The surface this binder covers is made mostly of β-strands, with exposed aromatic and small nonpolar side chains alongside charged and polar ones. It belongs to a DUF6916 domain-containing protein from Leifsonia, and the sequence shown may be just one domain of that protein.

Target sequence: MTATHADWQSASGSEVRAMAPDGTGYTLRLVDVSPARVDNGWVAYTLRFESGADLPAEQQTYELVVGSIAEPVFLVPTGRTADGLALEAVFAQAAPTSPAPPPQKES

Starting minibinder, 69 residues: GPPNFSFYYRGRLIRVYIPKDQDKKKPHRKVFVEVEDGNEIREYEVTAKASPDNPDEVFQLEQLALLLD

Here is the predicted structure of the unmutated complex.
Amino acid sequence: MTATHADWQSASGSEVRAMAPDGTGYTLRLVDVSPARVDNGWVAYTLRFESGADLPAEQQTYELVVGSIAEPVFLVPTGRTADGLALEAVFAQAAPTSPAPPPQKES
Amino acid sequence: GPPNFSFYYRGRLIRVYIPKDQDKKKPHRKVFVEVEDGNEIREYEVTAKASPDNPDEVFQLEQLALLLD
């Protein structure tokens, strides 16, 4: 499921399950969801996470699960915290500027 | 031409250029970014990964945080 900015905002402050490509599971915390910035029909925002000390300092895609969100997210370590790492993901999405027309045949 | 959109990230203006004729079926697309920090402008090619369920609407700019350390 592809989360929206609002979905991430609703999950802010929650613990997030993260599975590394090798299958190892980690716990992160979603500590900040930036305000969405809208420009020319596009929306951009940043997610910030914090980890425990066991998360490797690697940039890689994790399968994240929090609430109804379950999707791959590329995380980049951006610094250290008292307990582990700070990590970020940057999203951009096209905001609807007009509705797409319905398919010619609806089921 | 003009950028498709711009935004601020870590105090830097990011201008994003998405090539025309995007193949909506491909999960990875090339975009070009200009990163402006004061009087310097640096240009990068970045892979934009489309989200699996919404490939036309949601992209992740995977390398952007790496560029701004």

Structures and outcomes here are computed rather than measured, with each change in binding reflecting how a model rates that variant's predicted interface.

At the start, the binder's first strand lays Phe5, Phe7 and Tyr9 across a target patch that includes Trp42, Ala44, Thr46 and Val90. Binder Glu57, Phe59 and Leu61 pair their backbones with target Ala94, Ala92 and Val90, and a binder helix rests against target Val76 and Val90.

What happens when trial 1 combines the binder mutations Asp53→Glu and Leu61→Asp? The variant ranks far worse than the start, which remains the running best. Both positions lie in loops: Asp53 hydrogen-bonds to the backbone of target Met1 and Thr2, and Leu61 makes its backbone bond with target Val90. The variant cannot be placed reliably, so its contacts are unknown. A carboxylate beside the nonpolar Val90 could be costly, but this trial does not separate the mutations.

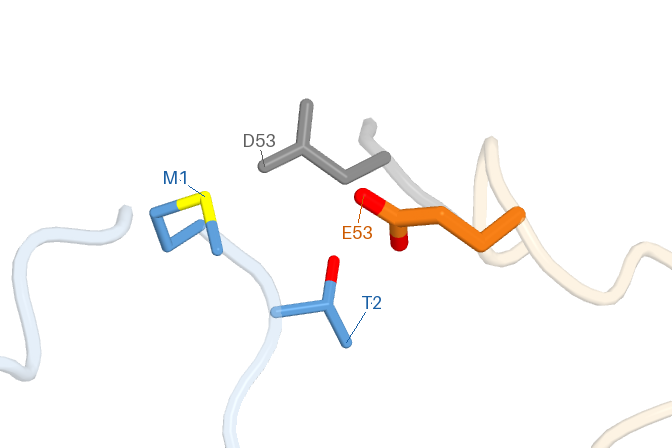
Asp53→Glu, overlaid on the earlier pose near target Met1 and Thr2, with the old side chain gray, the new one orange and target residues blue. The close-ups each come from a single predicted structure, whose polar contacts are dashed; only those that persist from model to model count as bonds in the text.

How do Phe5→Trp and Leu64→Arg fare in trial 2? The calculation strongly disfavors the pair. In the running best, Phe5 nestles against target Asp39, Trp42 and Ala92, while Leu64 in the helix covers target Val90. No dependable pose emerges for the variant. The larger indole may crowd its site, or arginine may be a poor partner for valine.

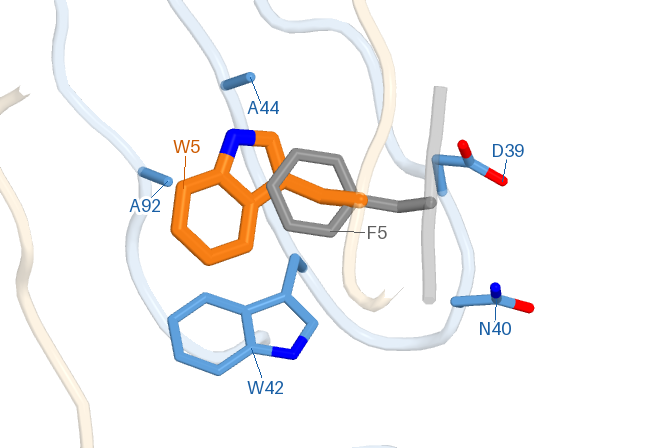
Phe5→Trp among target Asp39, Asn40, Trp42, Ala44 and Ala92.

What does Phe7→Val do alone in trial 3? It is predicted to diminish binding sharply, and the start is retained. Phe7 reaches from the first strand to target Arg37, Ala44 and Val90, whereas the valine variant has no convincing placement. Valine suits a strand, but it is probably too short to cover the surface the ring does.

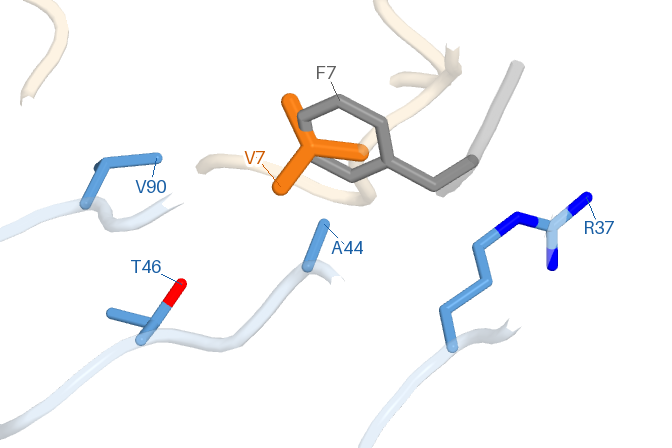
Phe7→Val beside target Arg37, Ala44, Thr46 and Val90.

Where do Ala65→Pro and Asp69→Gln leave the design in trial 4? It scores above the start and becomes the running best. In the helix, Ala65 touches only target Val76, while proline also reaches target Val90. At the binder's tail, Asp69 has no consistent partner, but glutamine hydrogen-bonds to the backbone of target Pro77. Binder Gln60 meanwhile loses its contact with target Val73. Either mutation, or both, could account for the gain.

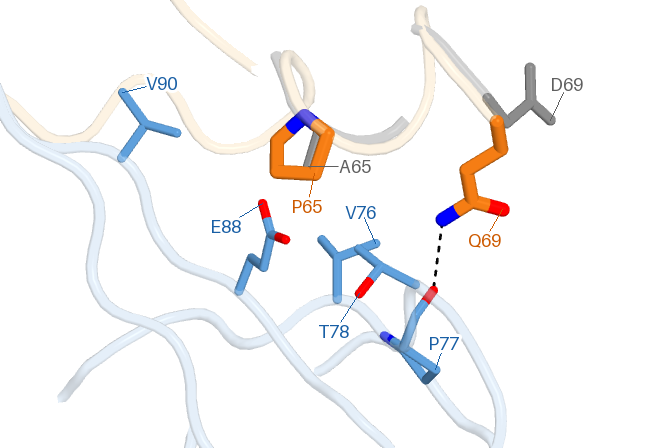
Ala65→Pro and Asp69→Gln with target Val76, Pro77, Thr78, Glu88 and Val90.

How does Asn54→His compare in trial 5? It ranks better and is carried forward. The loop asparagine only grazes target Thr2, whereas histidine rests against it, and binder Glu57 gains packing against target Ala94. The imidazole ring plausibly offers the threonine a broader surface than the amide does.

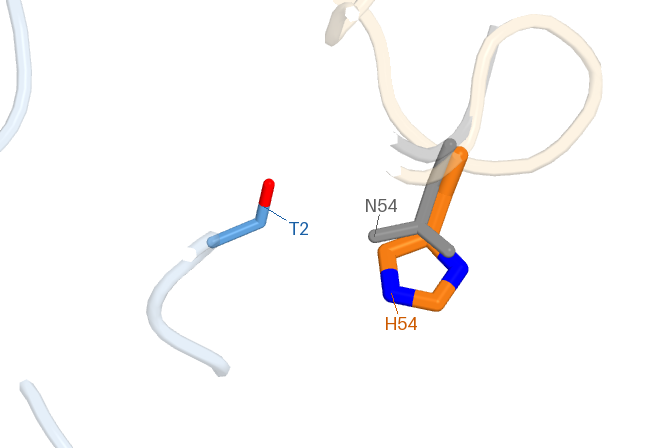
Asn54→His next to target Thr2.

What follows from Pro65→Ala in trial 6? The variant scores far below the running best, so proline stays. Alanine keeps the contact with target Val76 but gives up Val90, and a contact gained between binder Phe5 and target Asp39 does not compensate. Because binder Gln69 is still present, this trial isolates the value of Pro65. Its ring probably bridges the two valines, and its restricted backbone may also help position the helix.

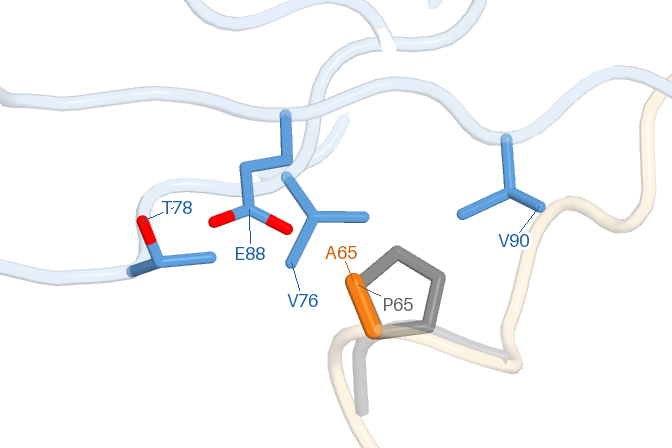
Pro65→Ala near target Val76, Thr78, Glu88 and Val90.

What is the effect of Val58→Ser in trial 7? It is predicted to boost binding and joins the running best. Valine, on the binder's fifth strand, leans against target Thr2 and Gln93. Serine trades that packing for a hydrogen bond to Gln93. Both neighbors are polar, so a small hydroxyl likely suits them better than a branched hydrocarbon.

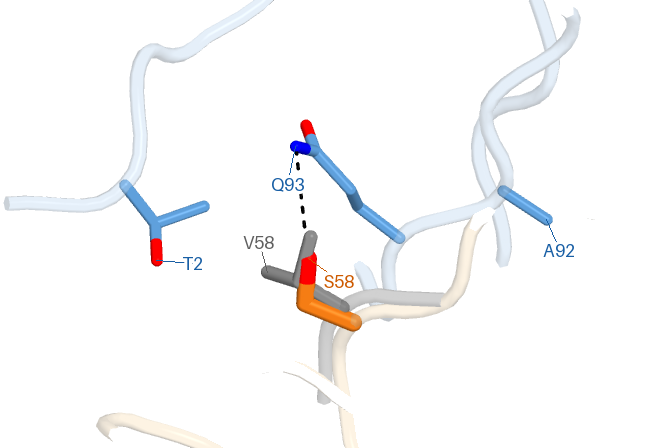
Val58→Ser with target Thr2, Ala92 and Gln93.

How does Leu66→Arg rank in trial 8? It comes out about level with the running best, and leucine is kept. Leu66 extends from the helix onto target Gln59 and Val76, which arginine merely brushes. This suggests that close packing here contributes relatively little.

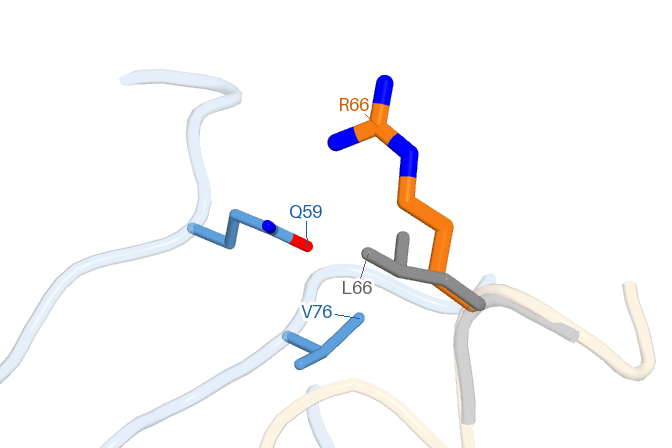
Leu66→Arg beside target Gln59 and Val76.

What comes of pairing Phe5→Lys with Glu62→Ala in trial 9? The pair ranks far worse and is dropped. Lysine still lies against target Trp42 but lacks the ring's contact with target Ala92, while loop position 62 touches target Phe74 with either side chain. Elsewhere, binder Asn4 loses its backbone hydrogen bond to target Asn40, and binder Pro65 loses contact with target Glu88. Binder Phe7, Gln60 and Leu61 gain packing against target Arg37, Val73 and Val90, respectively. Loss of the aromatic ring is a plausible cause, though Glu62→Ala may share responsibility.

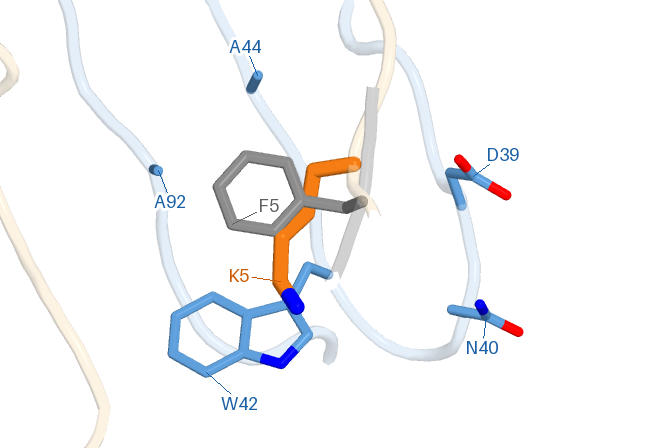
Phe5→Lys among target Asp39, Asn40, Trp42, Ala44 and Ala92.

What difference does Arg10→Asn make in trial 10? Predicted binding is essentially unchanged, and arginine remains. Its salt bridge from a binder loop to target Glu88 gives way to a hydrogen bond between asparagine and target Arg48, while binder Leu66 slips off target Val76. One polar contact may substitute for the other, or neither may matter much.

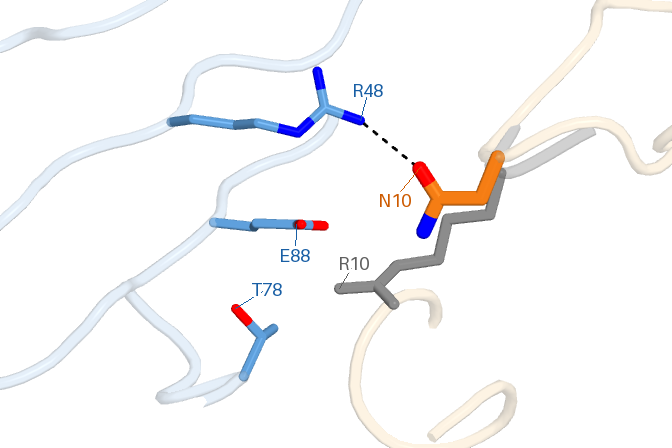
Arg10→Asn with target Arg48, Thr78 and Glu88.

How does the calculation treat Tyr9→Thr and Phe59→Ile in trial 11? It disfavors them heavily, and neither is kept. Tyr9 covers target Thr46, Glu88 and Val90 and hydrogen-bonds to Glu88. Phe59 sits against target Trp42 while its backbone pairs with target Ala92. The variant's placement is too uncertain to give contacts. Shorter, branched side chains probably cannot replace these rings, although the cost of each mutation is unknown.

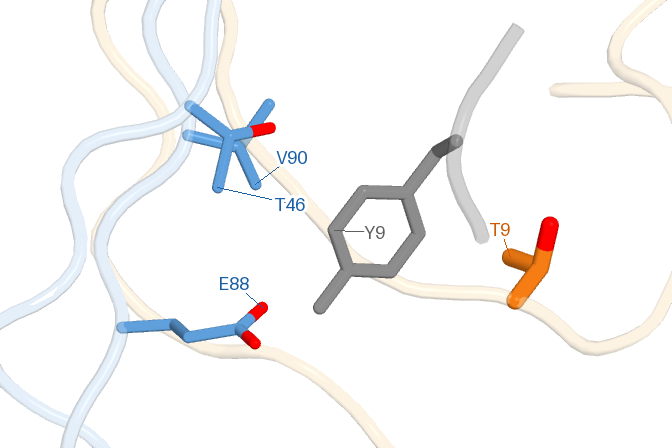
Tyr9→Thr, overlaid on the earlier pose near target Thr46, Glu88 and Val90.

Where does Val46→Ile land in trial 12? It scores above the running best and is adopted. Neither side chain, on the binder's fourth strand, makes lasting contact with the target. Elsewhere, binder Leu61 gains packing against target Val90, and binder Pro65 loses it with target Glu88. The extra carbon might adjust the binder's own packing, but the contacts do not directly explain the result.

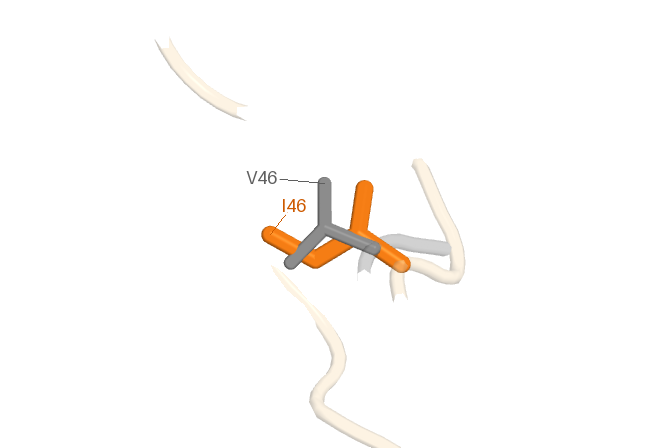
Val46→Ile, with no target residue near enough to draw.

What does Asp53→Glu do by itself in trial 13? It ranks about the same as the running best, which keeps aspartate. Glutamate preserves the hydrogen bonds to the backbone of target Met1 and Thr2, and adds packing against Met1 and a hydrogen bond to Thr2. Its greater flexibility may offset those additions. The result points to Leu61→Asp as the likely problem in trial 1, though the surrounding design has since changed.

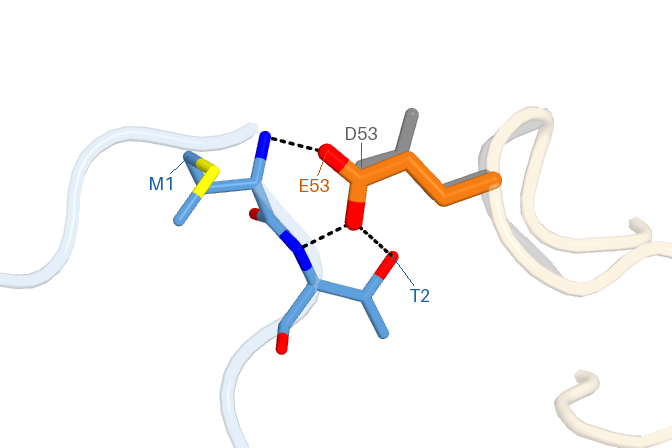
Asp53→Glu beside target Met1 and Thr2.

How does Ser6→Lys perform in trial 14? The calculation has no real preference, so serine stays. This first-strand position keeps its backbone hydrogen bond to target Asp39, while serine's side-chain hydrogen bond to that residue becomes a salt bridge. The added attraction may be balanced by the cost of pulling water away from the charges.

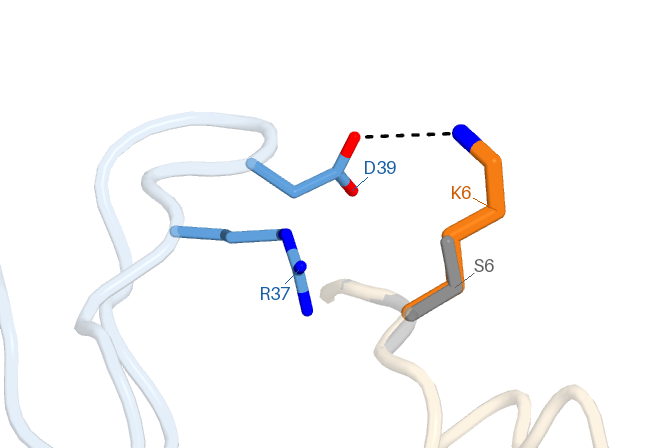
Ser6→Lys near target Arg37 and Asp39.

What results from Glu57→Lys in trial 15? The variant roughly ties the running best and is not adopted. Both residues pair their backbone with target Ala94 and rest against it. Those fifth-strand contacts need no particular charge, which likely explains why the reversal is tolerated.

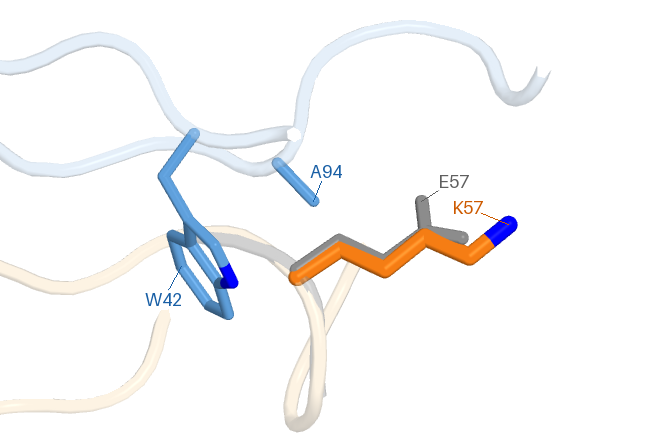
Glu57→Lys with target Trp42 and Ala94.

How does Ile18→Leu compare in trial 16? Predicted binding holds about steady, and isoleucine is retained. Either loop residue lies against target Trp42, so these equally sized nonpolar side chains appear to cover the indole similarly.

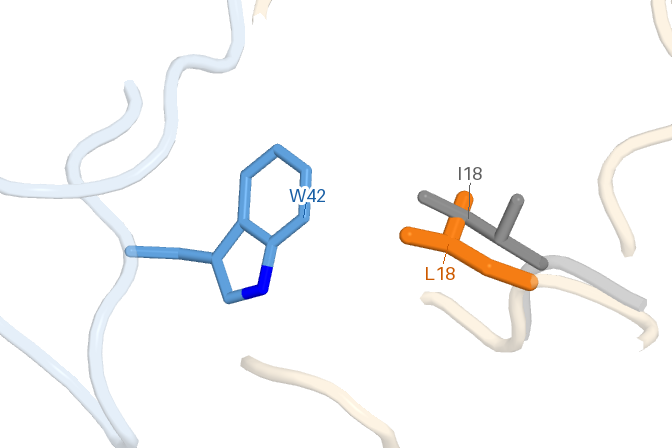
Ile18→Leu next to target Trp42.

The best design overall comes from trial 12 and ranks far better than the start. It carries Val46→Ile, Asn54→His, Val58→Ser, Ala65→Pro and Asp69→Gln.

Final sequence: GPPNFSFYYRGRLIRVYIPKDQDKKKPHRKVFVEVEDGNEIREYEITAKASPDHPDESFQLEQLPLLLQ

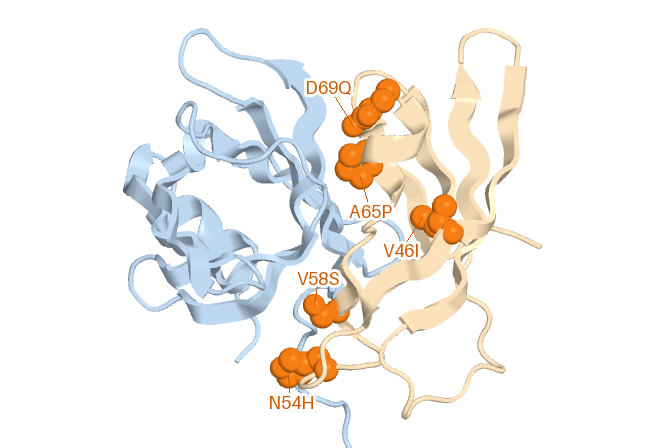
The whole final complex, with the target pale blue, the binder pale orange and side chains that differ from the start as orange spheres.

The predictions favor a binder that pairs its backbone with target Val90, Ala92 and Ala94 and covers the neighboring nonpolar surface. The clearest side-chain preferences are an aromatic ring at binder position 7, over target Ala44 and Val90, and proline at 65, spanning target Val76 and Val90. Binder Phe5, Tyr9, Phe59, Leu61 and Leu64 also look worth keeping, as does Gln69, though that evidence comes from paired mutations. Near target Thr2 and Gln93, the calculation prefers histidine at binder position 54 and a small hydrogen-bonding serine at 58. Away from the interface, it prefers isoleucine at 46.

Binder positions 6, 10, 18, 53, 57 and 66 tolerate the substitutions tried, with no clear predicted gain. The predictions argue against shrinking binder Phe7 or Pro65 and, less certainly, against replacing the other interface rings or putting charges at binder positions 61 and 64, beside target Val90.